Mutations in a nanobody designed against a bacterial thioredoxin

The nanobody covered the thioredoxin surface around its Trp-Cys-Gly-Pro-Cys active-site motif, including a neighbouring polar patch and a loop with an accessible backbone. All structures and binding effects described here were computed, and none was measured.

Target sequence: MASEHVVNVTAETFAQEVLQSDVPIIVDFWAEWCGPCKAIAPFYEQLAANYGGKVKVAKVNVDHAQNIAAKYGIQAIPTFIAFKGGQPVNQLRGASKGELEKLFANAAA

Starting nanobody sequence: QVQLVESGGALVQPGGSLRLSCAASGFTVRDKTMRWYRQAPGKEREWVAGMLSRSNITSYEDSVKGRFTISRDDARNTVYLQMNSLKPEDTAVYYCNVKIKDDYWGQGTQVTVSS

The two are predicted to dock like this:
């Protein structure tokens, strides 16, 4: 679910919100049926709040954006990708809180 | 009419392997997200694994990750759950699931892991 710190991005808005972002953006590829996706979501929200103003934070529901997931080679969910200048620069597969925090710190640097 | 029929449940020893099948009719499995659930005695039904429609994107419940693999055979309209390194706590009735408008379930297949 989207919050004030995490924007829902659709297949239609992905280019505008992610590829054309002028600040680093982290994207959570997830689905409603995915247990680990739901379990890590509160922590993702917390990190999004902590890095507000330095990093944009988004989520893409792969059930509704399958062509986007395919383009970026998503094979398992959750997967988090950091984008800078429209290019993927870092990626985390899985729901590790420690690795997710590192992904945010690296994107913000 | 939508139907899901699970098969392949058996009694196996700890450390063993088993492959469950979910034969589907009334829809094309490739076009829908397919899921496996299980229900152990006295517990609520819990999600085990899922595979996204028209892709190979998967996710697994933490206790089965690395041991179970969901797969799909489009030609046979069938979904599989390969279960390796089975443990007594994997003992459950396993259900195949699809959500079209409503959730559809099979009747389940019993997996028992015991020495």
């Amino acid at each position: 679910m989207a919050s004030e710190h995490v924007v829902n991005v659709t297949a239609e808005t992905f280019a505008q919100e992610v590829l054309q972002s002028d600040v680093p953006i982290i994207v959570d590829f997830w689905a409603e049926w995915c247990g680990p996706c739901k379990a890590i979501a509160p922590f993702y929200e917390q990190l999004a709040a902590n890095y507000g103003g330095k990093v944009k934070v988004a989520k893409v529901n792969v059930d509704h954006a399958q062509n986007i997931a395919a383009k970026y080679g998503i094979q398992a969910i959750p997967t988090f990708i950091a984008f800078k200048g429209g290019q993927p620069v870092n990626q985390l597969r899985g729901a590790s809180k420690g690795e997710l925090e590192k992904l945010f710190a690296n994107a913000a640097a | 009419q939508v139907q899901l029929v699970e098969s392949g449940g058996a009694l196996v020893q700890p450390g063993g392997s088993l492959r469950l099948s979910c034969a589907a009719s009334g829809f094309t499995v490739r076009d829908k997200t397919m899921r496996w659930y299980r229900q152990a005695p006295g517990k609520e039904r819990e999600w085990v694994a899922g595979m996204l429609s028209r892709s190979n994107i998967t996710s697994y419940e933490d206790s089965v990750k690395g041991r179970f693999t969901i797969s799909r055979d489009d030609a046979r309209n069938t979904v599989y759950l390969q279960m390796n390194s089975l443990k007594p706590e994997d003992t459950a009735v396993y259900y195949c699931n699809v959500k079209i408008k409503d959730d559809y379930w099979g009747q389940g297949t019993q997996v028992t892991v015991s020495s």

Residues were numbered sequentially along each chain, without an antibody numbering scheme. Initially, binder Thr33 and Arg35 in CDR1, Trp47 in the framework, and Leu52 and Ser59 in CDR2 surrounded target Trp33, while binder residues 57 to 59 ran alongside the target loop from Ile74 to Ile77. Each step mutated the parent sequence, meaning the best design up to that point.

Step 1. R35W in CDR1 was predicted to strengthen binding and entered the parent sequence. Both side chains lay against target Trp33, but the broad indole may have suited that aromatic neighbour better than charged arginine did. The gain came despite the loss of a hydrogen bond between binder Thr33 and target Asp63.

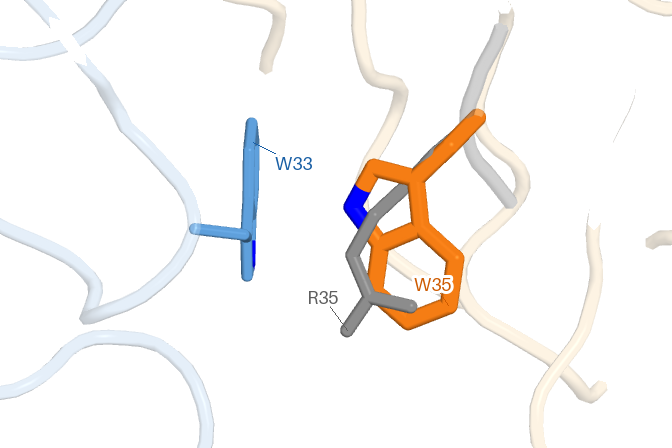
R35W beside target Trp33, with the old side chain in gray, the new one in orange and the target in blue. The close-ups each come from a single predicted structure, whose polar contacts are dashed; the description keeps to bonds found in a majority of the models.

Step 2. With T33K and L52Y, predicted binding was much weaker. Binder Thr33 had touched target Trp33, and Leu52 had fitted among target Trp33, Val62, Asp63 and Gln66. The variant could not be placed reliably on the target, possibly because the larger side chains crowded this area.

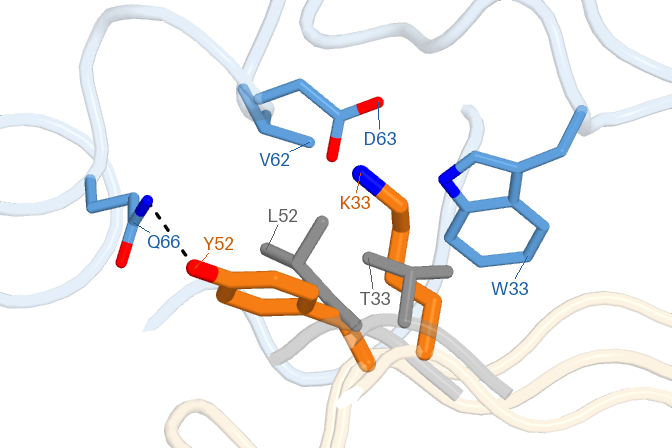
T33K and L52Y near target Trp33, Val62, Asp63 and Gln66.

Step 3. R30Y and T58V improved the modelled interface, and both were kept. Position 30 in CDR1 made no consistent target contact before or after, and Val58 retained threonine's backbone hydrogen bonds to target Gln75 and Ile77. These contacts did not explain the gain or show which mutation supplied it.

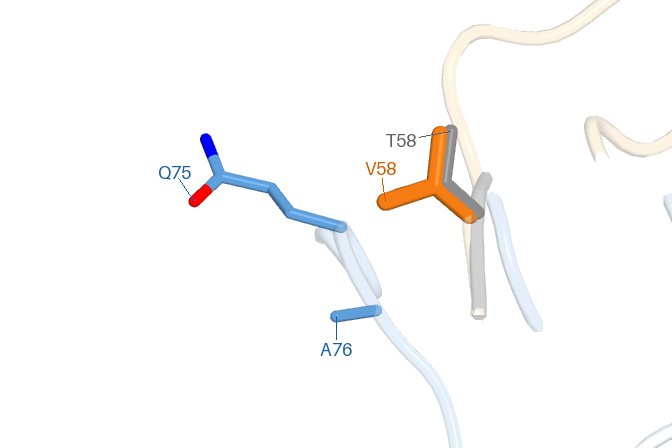
T58V beside target Gln75 and Ala76.

Step 4. S53H and N56R in CDR2 gave stronger predicted binding and were carried forward. Like serine, His53 hydrogen-bonded to target Gln66, but it also rested against that residue and bonded to the backbone of target Asp63. Position 56 only grazed target Gln75 in either form. The longer reach of the polar histidine ring was a plausible cause, although it was not tested alone.

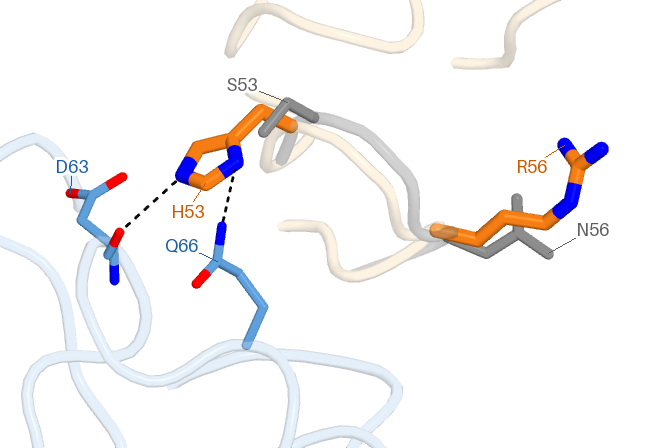
S53H and N56R with target Asp63 and Gln66.

Step 5. L52G was predicted to weaken binding greatly. Leucine had covered target Trp33, Val62 and Asp63, whereas glycine scarcely reached Trp33. Binder Trp35 gained a hydrogen bond to the backbone of target Trp33, and binder His53 and Ile57 found new contacts, but binder Trp47 lost its packing against target Trp33, Cys34 and Gly35. In this parent sequence, removing leucine apparently caused a costly rearrangement.

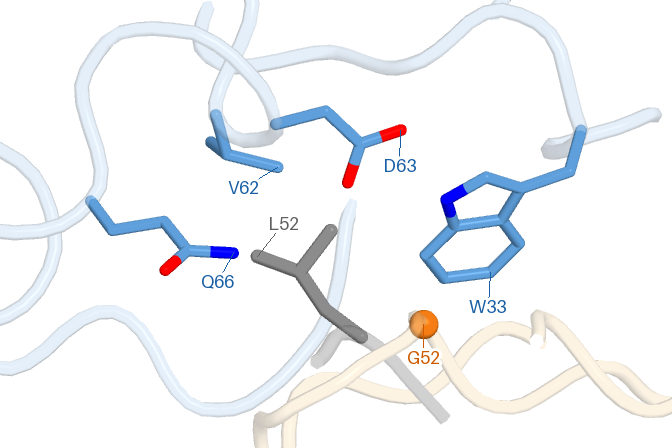
L52G among target Trp33, Val62, Asp63 and Gln66.

Step 6. The modelled interface deteriorated sharply with G50S and L52Y. Gly50 in CDR2 had lightly touched target Trp33, against which Leu52 also rested, and no dependable binding arrangement emerged once both were enlarged. Tyrosine may have been too bulky here, although both of its appearances involved a second mutation.

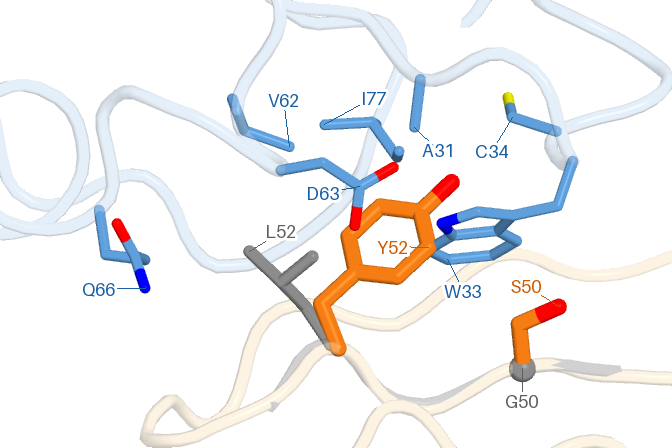
G50S and L52Y overlaid on the parent's pose, near target Trp33, Val62 and Asp63.

Step 7. I57L and V58G made predicted binding far weaker. Ile57 had lain along target residues 74 to 77, while Val58 had paired with that loop's backbone and touched target Ala76. The variant's position was uncertain. Replacing two β-branched residues, which favor an extended backbone, may have loosened the pairing.

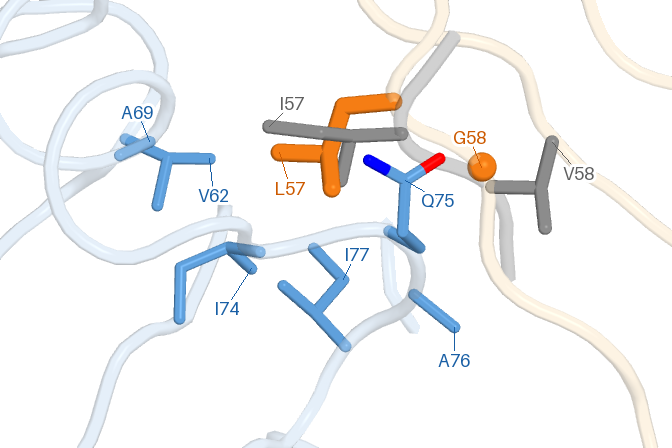
I57L and V58G beside target Ile74, Gln75, Ala76 and Ile77.

Step 8. G50F with V58S was predicted to weaken binding severely, leaving no well-defined complex. Phenylalanine probably needed more room than Gly50 had beside target Trp33, and serine offered less nonpolar surface than valine for target Ala76. Either could have been responsible.

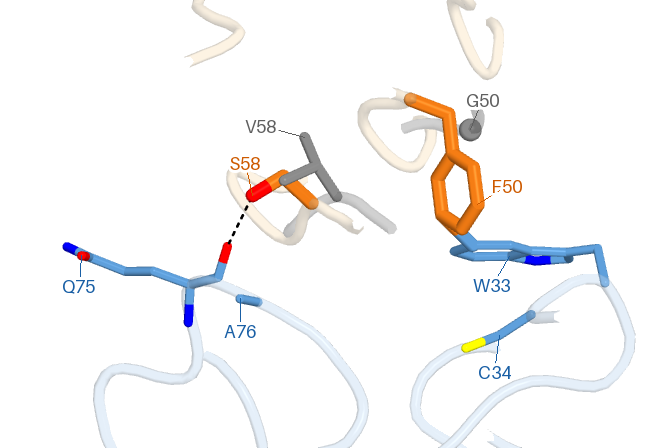
G50F and V58S with target Trp33, Cys34, Gln75 and Ala76.

Step 9. After L52I and S59M, predicted binding was much weaker. Ser59 had nestled against target Trp33, Cys34 and Ile77 and hydrogen-bonded to the Ile77 backbone. No new contacts could be trusted, but methionine's length and lack of a hydroxyl were plausible liabilities, as was altered branching at binder position 52.

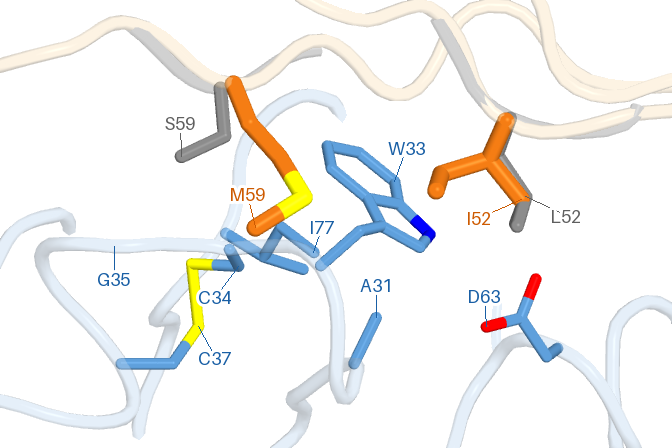
L52I and S59M overlaid on the parent's pose, near target Trp33, Cys34, Asp63 and Ile77.

Step 10. S59P alone caused a large deterioration of the modelled interface, with no settled binding orientation. Proline has neither a hydroxyl nor a backbone NH, so it could not replace serine as a hydrogen-bond donor near target Ile77. Its ring may also have distorted the adjoining backbone pairing.

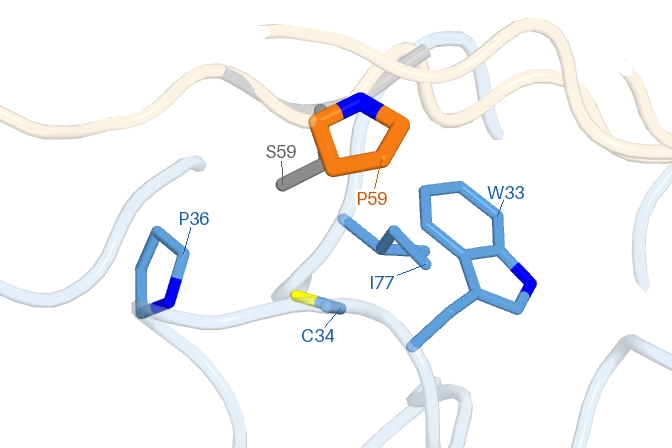
S59P overlaid on the parent's pose, near target Trp33, Cys34, Pro36 and Ile77.

Step 11. I57N and S59A were predicted to weaken binding greatly. Asparagine put a polar amide where isoleucine had met target Ile74, Ala76 and Ile77, and alanine removed the hydroxyl of Ser59. Both losses could have mattered, but the complex was too uncertain to reveal new contacts.

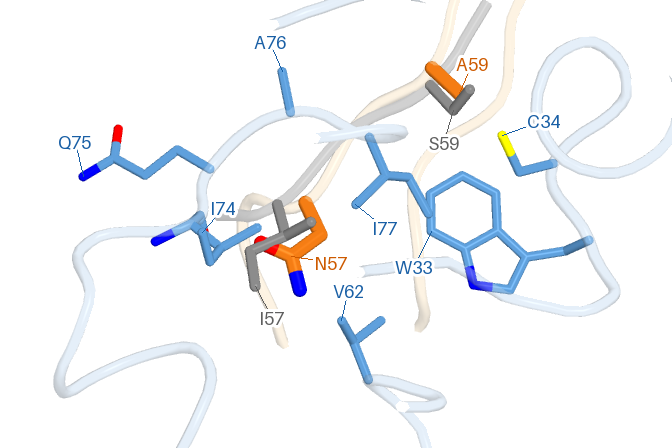
I57N and S59A with target Trp33, Ile74, Ala76 and Ile77.

Step 12. W35R and L52G together improved the modelled interface, giving a new parent sequence. Both positions gave up close packing on target Trp33 for glancing contact. Binder Trp47 exchanged its packing on that residue for a hydrogen bond to its backbone, while binder His53 settled against target Asp63 and binder Ile57 against target Val62. This variant differed from that of step 5 only at position 35, so Gly52 fared much better alongside arginine than tryptophan. Arginine perhaps let the interface adjust without pulling Trp47 from target Cys34 and Gly35.

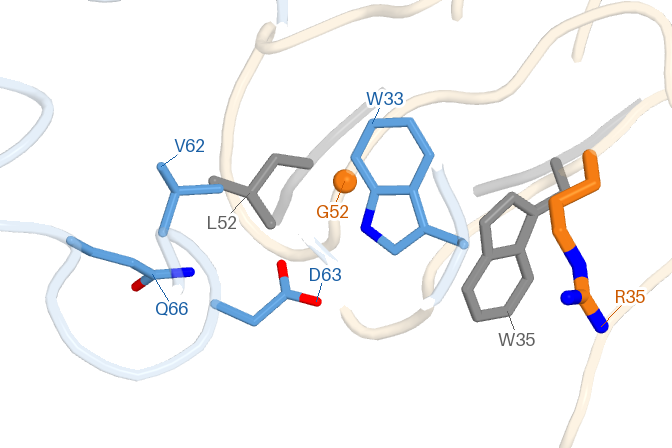
W35R and L52G near target Trp33, Val62, Asp63 and Gln66.

Step 13. G52N and V58G left predicted binding far weaker. Asn52 gained packing on target Trp33 and a hydrogen bond to target Asp63, and Gly58 preserved the backbone pairing. However, position 58 lost contact with target Ala76, and binder Trp47 lost its bond to target Trp33. These losses, with glycine's flexibility, may have outweighed the additions.

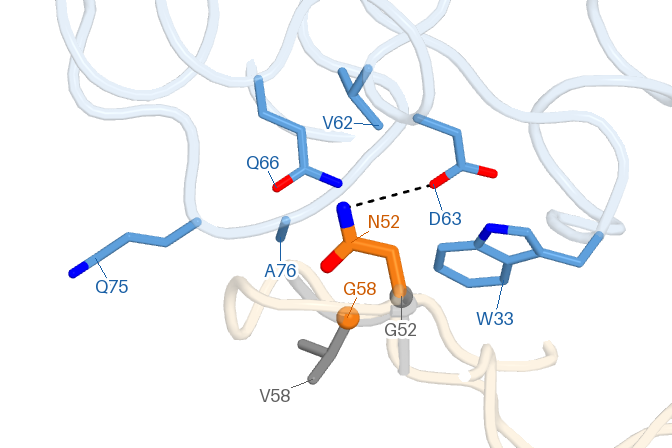
G52N and V58G with target Trp33, Asp63, Gln75 and Ala76.

Step 14. With G50K and S59P, the modelled interface deteriorated severely and could not be defined. Proline had already been damaging alone, in place of the serine bonded to target Ile77, so any further cost of a long, charged lysine beside target Trp33 remained unknown.

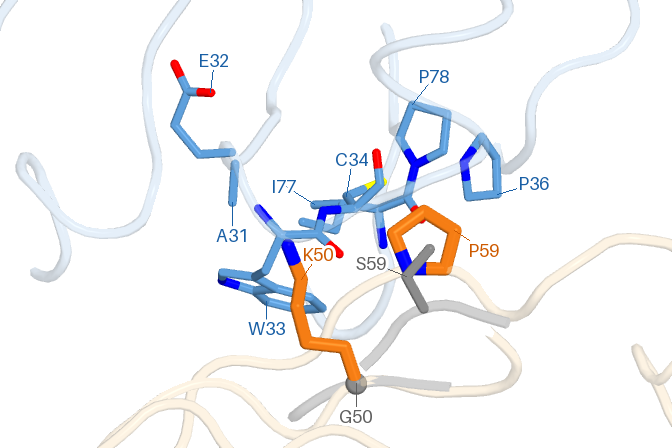
G50K and S59P overlaid on the parent's pose, near target Trp33, Cys34 and Ile77.

Step 15. R35S and S59Y gave much weaker predicted binding, without a credible placement on the target. Arg35 had only brushed target Trp33, whereas Ser59 had sat closely among target Trp33, Cys34 and Ile77. Crowding by tyrosine therefore seemed plausible, although a contribution from position 35 could not be excluded.

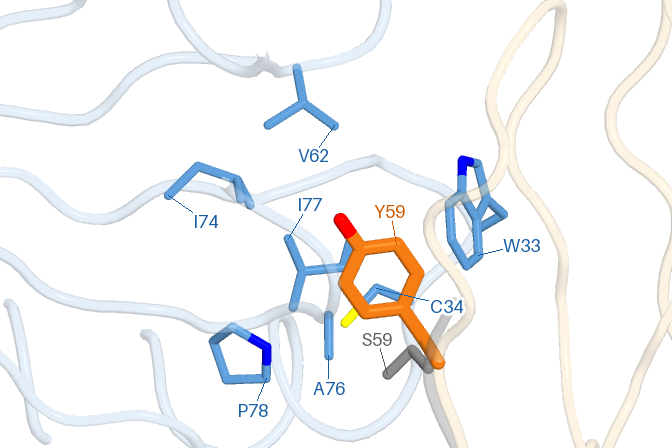
S59Y overlaid on the parent's pose, near target Trp33, Cys34 and Ile77.

Step 16. G50L combined with S59F was predicted to weaken binding sharply. Two small residues facing target Trp33 became large and hydrophobic, and the resulting contacts were unresolved. The added bulk probably did not fit, and phenylalanine had no hydroxyl to offer the backbone of target Ile77.

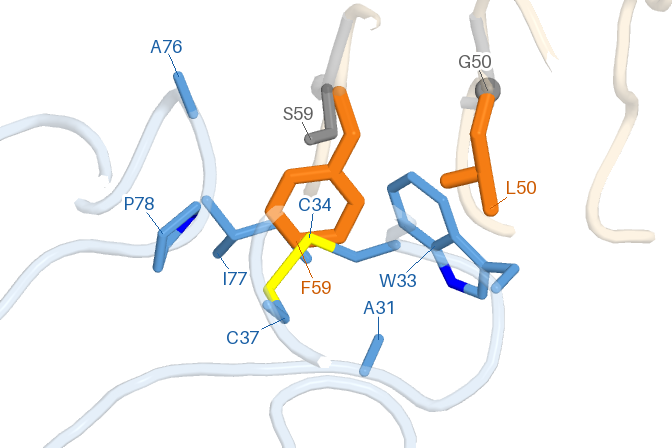
G50L and S59F overlaid on the parent's pose, near target Trp33, Cys34 and Ile77.

Step 17. For I57V and V58D, predicted binding was weaker. The shorter Val57 touched target Trp33 and Ile77 but no longer reached Val62, Ile74 or Ala76. Asp58 kept the backbone pairing but lost valine's contact with target Ala76, and binder Trp47 lost its hydrogen bond to target Trp33. Reduced nonpolar coverage of the loop was a likely contributor.

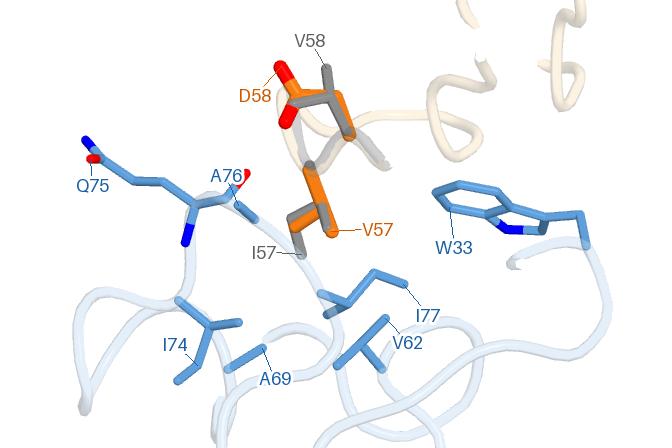
I57V and V58D with target Trp33, Val62, Ile74, Ala76 and Ile77.

Step 18. V58F and S59W made the modelled interface deteriorate greatly. Valine and serine had held CDR2 against target residues 75 to 77, and their aromatic replacements yielded no reliable complex. Tryptophan may have been too large for serine's site, though its effect was not separated from phenylalanine's.

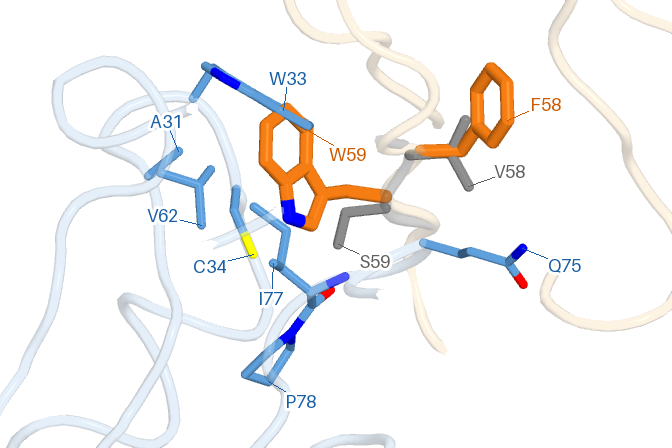
V58F and S59W overlaid on the parent's pose, near target Trp33, Cys34, Gln75 and Ile77.

The best design was that of step 12, whose predicted binding was far stronger than the starting nanobody's. It carried R30Y, L52G, S53H, N56R and T58V, with Arg35 restored, and its interface was modelled with confidence.

Final nanobody sequence: QVQLVESGGALVQPGGSLRLSCAASGFTVYDKTMRWYRQAPGKEREWVAGMGHRSRIVSYEDSVKGRFTISRDDARNTVYLQMNSLKPEDTAVYYCNVKIKDDYWGQGTQVTVSS

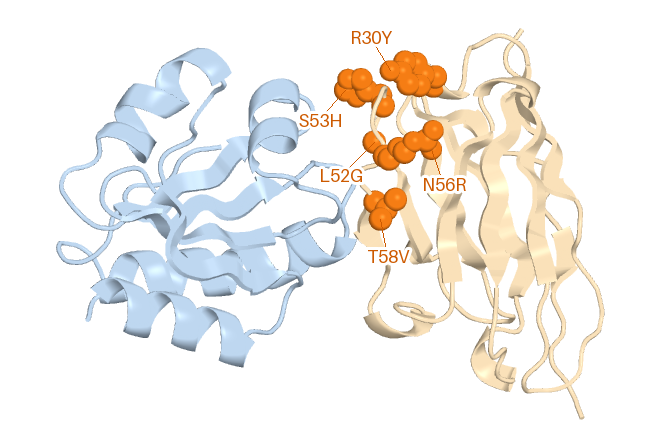
The final complex, with the target in pale blue, the binder in pale orange and side chains that differ from the start as orange spheres.

Overall, the predictions favored a binder with an extended CDR2 segment paired to the backbone of target Gln75 and Ile77. The preferred residues were isoleucine at 57, long enough to cover target Val62, Ile74, Ala76 and Ile77; β-branched, nonpolar valine at 58, against target Ala76; and small, hydrogen-bonding serine at 59. Around this segment, binder Trp47 laid an aromatic surface over target Cys34, Gly35 and Pro36, binder Thr33 touched target Trp33, and the polar ring of binder His53 engaged target Asp63 and Gln66.

The predictions disfavored variants that replaced Ser59, enlarged Gly50, altered Ile57 or put glycine at 58, although among these mutations only S59P was examined alone. Binder positions 35 and 52, both facing target Trp33, were best chosen as a pair: tryptophan was favored at 35 when Leu52 was present, but arginine was favored with Gly52, and the latter combination gave the strongest predicted binding.